Student: The site on the ribosomal processing cysteine protease Prp, from an Oscillospiraceae bacterium, mixes acidic, polar and greasy side chains across strands, loops and helices. How can a nanobody cover the greasy parts while still giving the polar groups partners?

The target sequence is: MTKVVFFADSDSRICGFEISGHSTEAEKDAEGKIVCSAVSSAAYMTANTVSDIIGDEINSEVLDGYMRIIVKHPSEASQKVLEGFKLHISELSKQYQTRITTLTEV

The starting nanobody is: EVQLVESGGGLVQPGGSLTLSCAASGFTFSDYVMAWYRQAPGKKRELVAYISSRGTIDYMKSVKGRFTISRDNAKNSVYLQMNSLRAEDTAVYYCAASGGSPIKPYWGQGTLVTVSS

Tutor: The structures and binding effects here are all computed, and only experiments could confirm them. Numbering is sequential along each chain, with no antibody scheme. At the start, the binder's CDR1 and CDR2 gather around target E61, L63, Y66 and R68, while CDR3 lies against target strand residues S60 and V62. Each variant is compared with the running best.

Student: What does P102->S do in the binder's CDR3?

Tutor: Predicted binding is stronger, and this becomes the running best. The proline has no lasting target contact, whereas the serine makes a backbone hydrogen bond with target S60. Its neighbours engage too: binder S98 meets target E61, binder G100 bonds to target N59, and binder I103 rests against target Y44. Removing proline's rigid ring plausibly lets the loop settle along the strand.

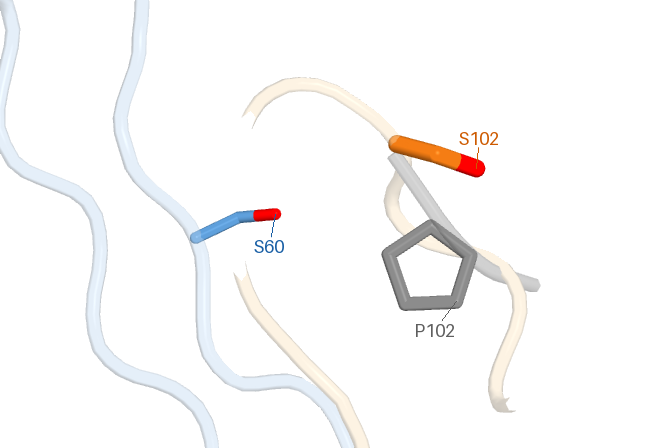
P102->S beside target S60, with the old side chain gray, the new one orange and target residues blue. Throughout, dashed lines are the polar contacts of just the one model drawn; the text goes by what most predictions agree on, which may be fewer bonds.

Student: What about D31->G in CDR1?

Tutor: It is predicted to be tolerated, with no real gain, so D31 stays. The aspartate only grazes target N59 and E61, and glycine grazes just E61. There seems to be little interaction to lose.

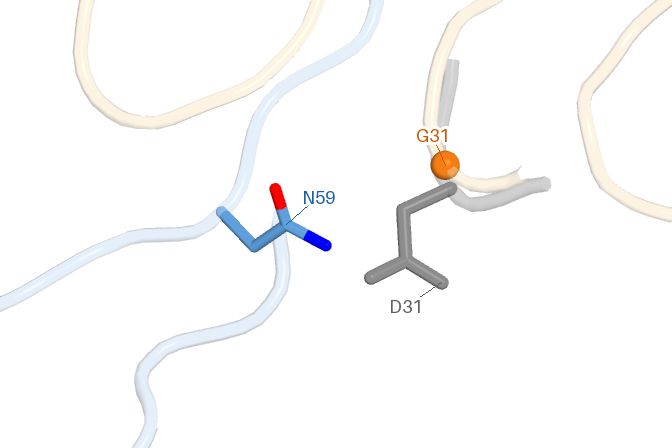
D31->G near target N59.

Student: And reversing the charge with D31->R?

Tutor: The variant ranks about the same and is not kept. Arginine also just brushes target E61. A salt bridge appears between binder R54 and target E18, without any evident overall benefit.

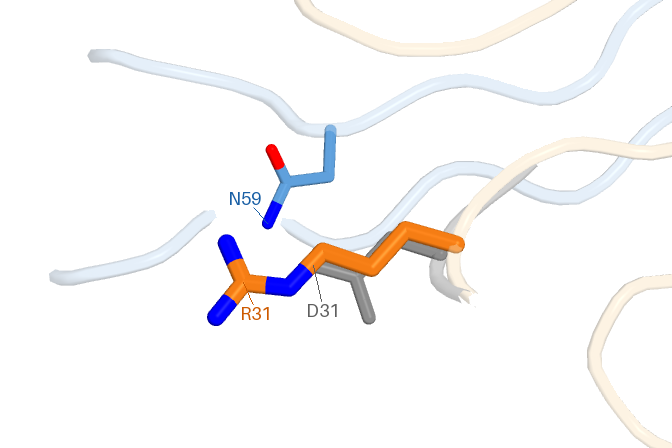
D31->R near target N59.

Student: How does I103->L in CDR3 fare?

Tutor: The modelled interaction gets stronger, and leucine joins S102 in the running best. Isoleucine lies against target Y44 and V62, while leucine meets A47 on the target's helix. That exchange alone doesn't explain the gain, though moving the side chain's branch away from the backbone may give an easier fit.

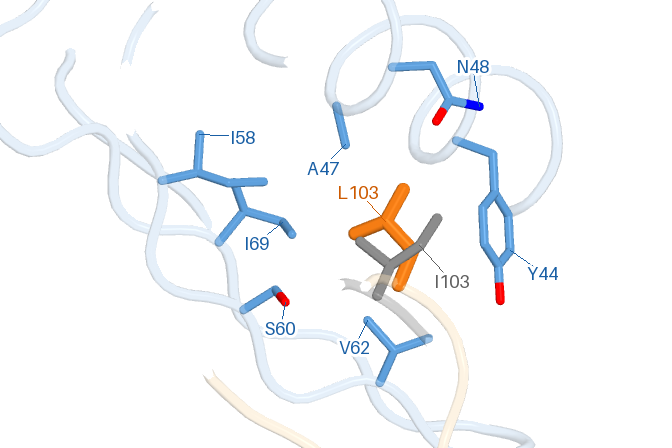
I103->L among target Y44, A47, N48 and V62.

Student: What happens with G100->L, in the same loop?

Tutor: It ranks far lower, so glycine stays. Binder G100 hydrogen-bonds with target S60, backbone to backbone, but the leucine variant cannot be placed reliably on the target. This close approach may need glycine's small size or flexibility.

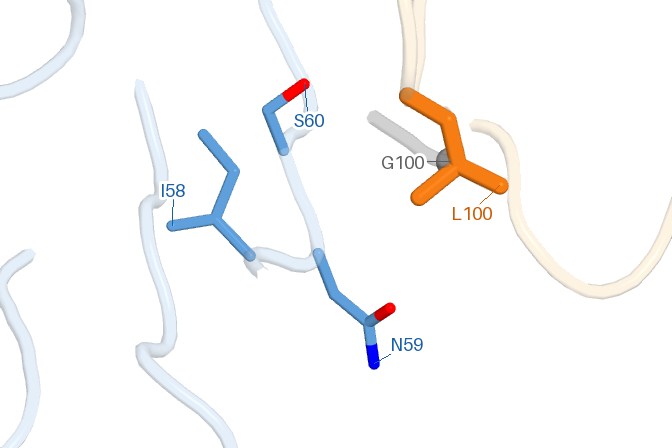
G100->L beside target I58, N59 and S60.

Student: And V33->L in CDR1?

Tutor: Predicted binding is essentially unchanged, and valine is retained. Both residues make a backbone hydrogen bond with target E61 and touch target E61 and L63, and leucine also reaches target Y66. Binder L47 picks up target L63, and binder R54 bonds with target E61 and Y66. However, binder Y37, S52 and S98 lose their contacts with target D64, Y66 and E61 respectively, so gains and losses may cancel.

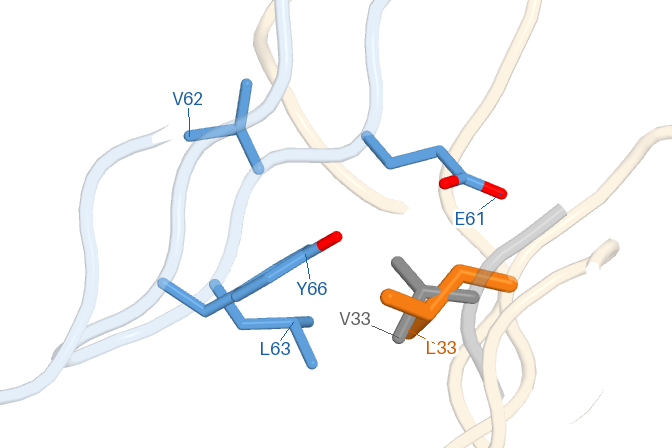
V33->L with target E61, V62, L63 and Y66.

Student: What does L103->Y do in CDR3?

Tutor: It is expected to enhance affinity, and the running best now carries S102 and Y103. In place of leucine's contact with target A47, tyrosine lies against target Y44, S60 and V62 and hydrogen-bonds to target N48. It seems well suited to spanning helix and strand, with a broad ring for the nonpolar surface and a hydroxyl for a polar partner. Elsewhere, binder K61 gains contact with target E25, while binder S98 lets go of target E61.

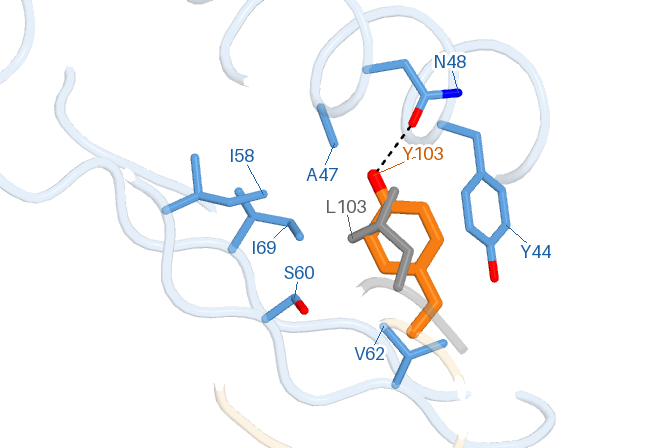
L103->Y among target Y44, A47, N48, S60 and V62.

Student: What about a positive charge in CDR1, with V33->K?

Tutor: That is predicted to be severely damaging, and it is dropped. In the running best, valine nestles against target E61, L63 and Y66, and the lysine variant has no dependable bound arrangement. Although E61 is acidic, the patch is largely greasy, which may be why it accepts valine or leucine but not a charged group.

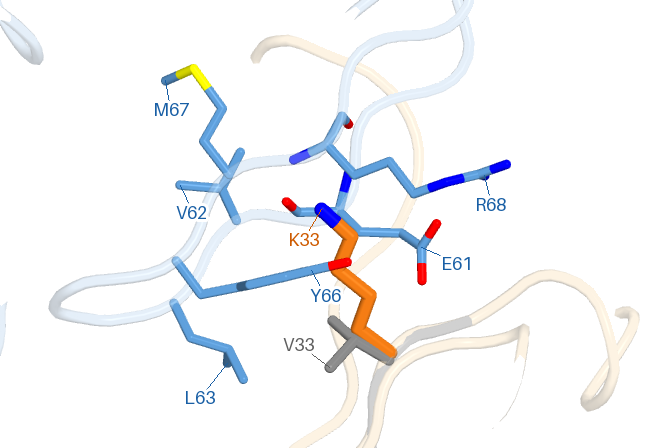
V33->K laid onto the earlier design's pose, near target E61, L63 and Y66.

Student: How does G100->S in CDR3 compare?

Tutor: Predicted binding is weaker, so G100 remains. Serine keeps the bonds to target S60 but lacks glycine's bond to target N59, and neighbouring binder G99 loses its backbone pairing with S60. Together with the larger penalty for leucine, this suggests that even a small side chain disturbs the loop.

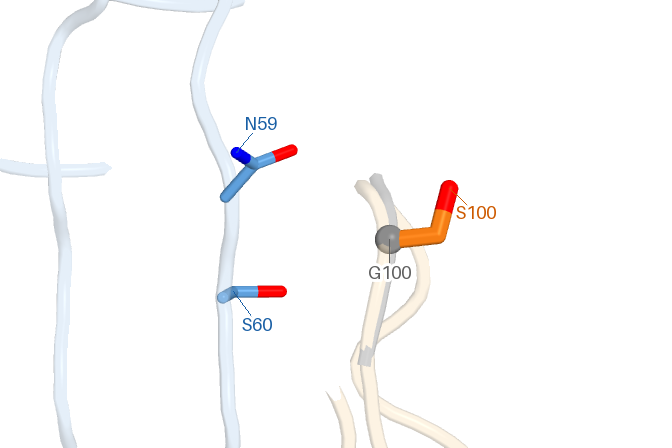
G100->S beside target N59 and S60.

Student: And next door, G99->H?

Tutor: The variant ranks far lower and is set aside. Binder G99 pairs its backbone with that of target S60, and with histidine no trustworthy complex emerges. The ring may not fit where the two backbones run so close.

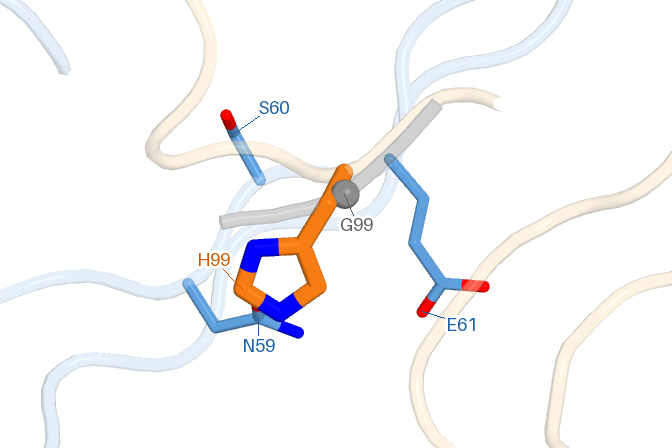
G99->H laid onto the earlier design's pose, beside target N59, S60 and E61.

Student: What comes of S52->F in CDR2?

Tutor: The modelled interaction gets much weaker, so serine stays. Phenylalanine keeps serine's contact with target Y66 and adds target E18. But the binder's framework loses the hydrogen bond from Y37 to target D64 and the contact from K61 to target E25. The bulky ring may shift the whole nanobody, gaining locally at a greater cost elsewhere.

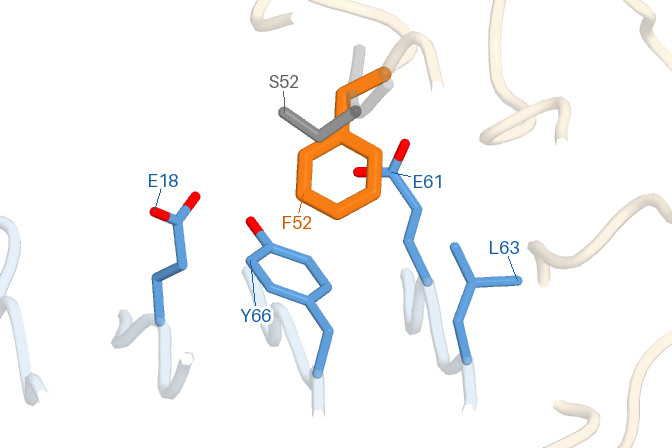
S52->F with target E18, E61, L63 and Y66.

Student: What about S102->E in CDR3?

Tutor: It is predicted to be tolerated but no better, and the running best keeps serine. Glutamate preserves the backbone hydrogen bond with target S60, although binder K61 slips away from target E25. The earlier gain here therefore probably owes more to removing proline than to serine's own side chain.

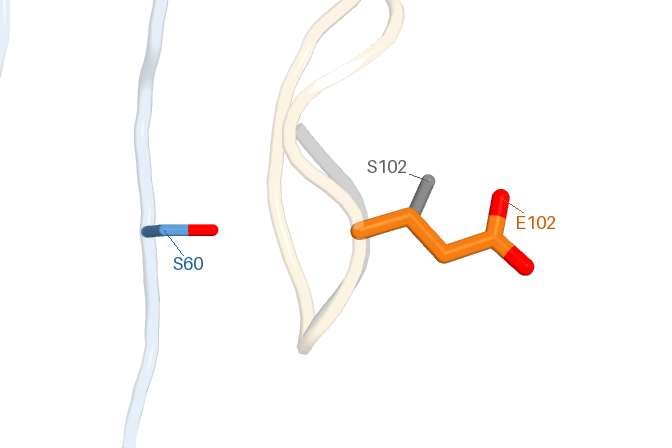
S102->E beside target S60.

Student: How does S53->H in CDR2 turn out?

Tutor: It is expected to reduce affinity sharply and is not adopted. Serine holds target E61 through two kinds of hydrogen bond, one involving backbone. Histidine still bonds to E61 and presses against it and target R68, but the backbone bond disappears, as does the contact of binder S52 with target Y66. A small polar residue seems to seat this loop better.

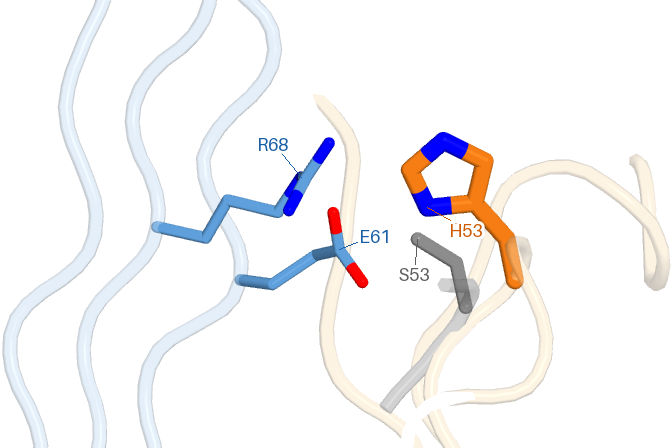
S53->H with target E61 and R68.

Student: And A35->K in CDR1?

Tutor: Predicted binding is much weaker, so alanine is retained. Its methyl group sits against target L63, whereas the lysine variant's placement is uncertain. A long, charged side chain probably suits neither the space nor the greasy neighbour.

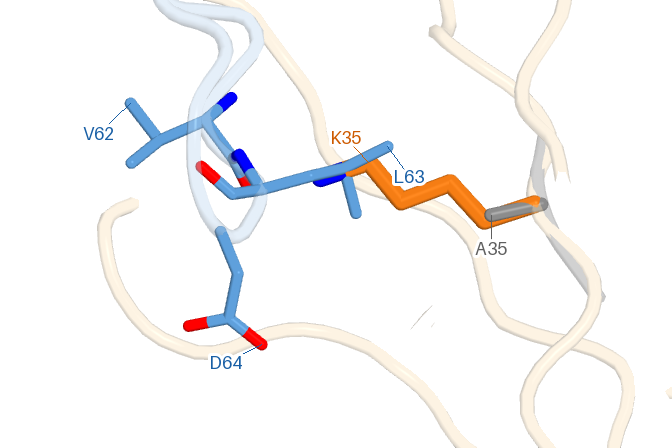
A35->K laid onto the earlier design's pose, near target V62, L63 and D64.

Student: What does Y103->V do in CDR3?

Tutor: It ranks far lower, and tyrosine stays. Valine touches only target V62, giving up target Y44 and S60 and the hydrogen bond to target N48. With leucine ranking above isoleucine and tyrosine above leucine, this position appears to favor reach toward the helix and to disfavor branching next to the backbone.

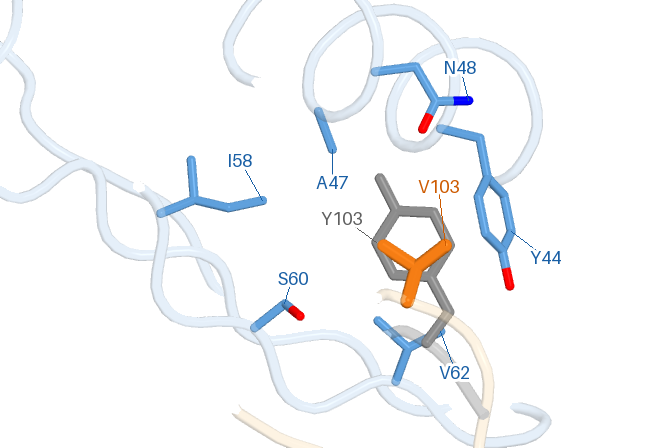
Y103->V among target Y44, N48, S60 and V62.

Student: What about G99->T in that loop?

Tutor: The edit is predicted to be very damaging and is discarded. Glycine's backbone bond with target S60 gives way to a complex too uncertain to interpret. Since threonine and histidine differ so much in shape and both fare badly, the position likely depends on glycine's compactness or backbone freedom.

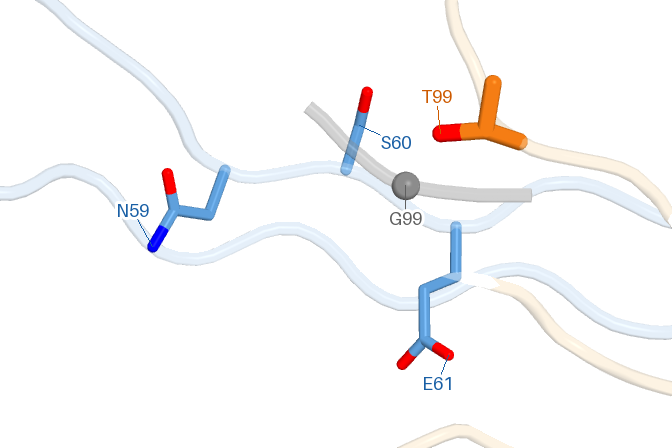
G99->T beside target N59, S60 and E61.

Student: And Y32->R in CDR1?

Tutor: The modelled interaction gets far weaker, so Y32 is kept. Either residue only skims target E61, so direct contacts don't explain it. Elsewhere, binder A35 and Y50 both lose target L63, and binder Y37 loses its bond to target D64. A new salt bridge from binder K44 to target E27 doesn't compensate, nor do contacts from binder Y50 and S98 to target S20 and E61 respectively. The tyrosine may support the binder's own loop structure.

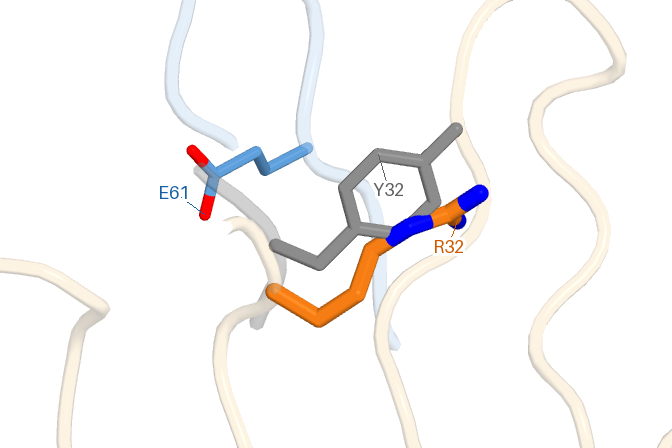
Y32->R near target E61.

Student: Which design comes out best overall?

Tutor: The one carrying P102->S + I103->Y, with the tyrosine reached by way of leucine. It ranks far higher than the start, and its interface is predicted with confidence.

Its sequence is: EVQLVESGGGLVQPGGSLTLSCAASGFTFSDYVMAWYRQAPGKKRELVAYISSRGTIDYMKSVKGRFTISRDNAKNSVYLQMNSLRAEDTAVYYCAASGGSSYKPYWGQGTLVTVSS

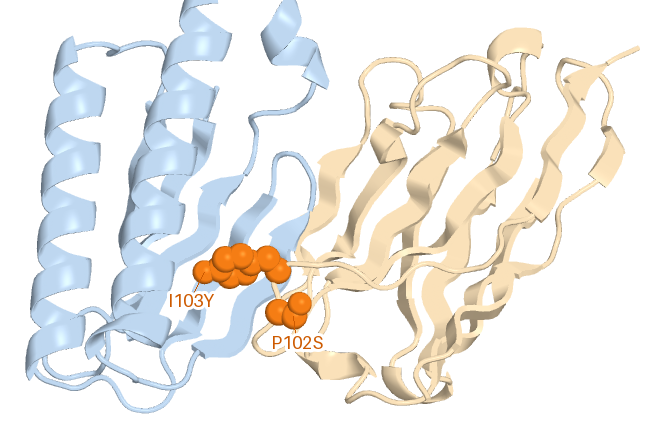
The whole final complex, with the target pale blue, the binder pale orange and the side chains that differ from the start as orange spheres.

Student: So what does this target want from a binder?

Tutor: The predictions favor a CDR3 whose backbone can hydrogen-bond along the target strand at N59 and S60, with glycine at binder positions 99 and 100, and serine or glutamate rather than proline at 102. At binder 103 they favor tyrosine, which spans target Y44 and V62 and bonds to N48.

Around target E61, L63 and Y66, they favor a close fit from the binder: valine or leucine at 33, alanine at 35, and small serines at 52 and 53. Binder Y50 covers target L63 and Y66, and binder Y37 bonds to target D64, though neither is tested by an edit. Binder position 31 is permissive, while Y32 is worth keeping despite its scant contact.

They argue against side chains at the two glycines, lysine beside target L63, bulky rings at binder 52 or 53, and a short side chain at 103. Extra contacts or salt bridges bring no predicted benefit here when they come at the expense of the existing hydrogen bonds to the target.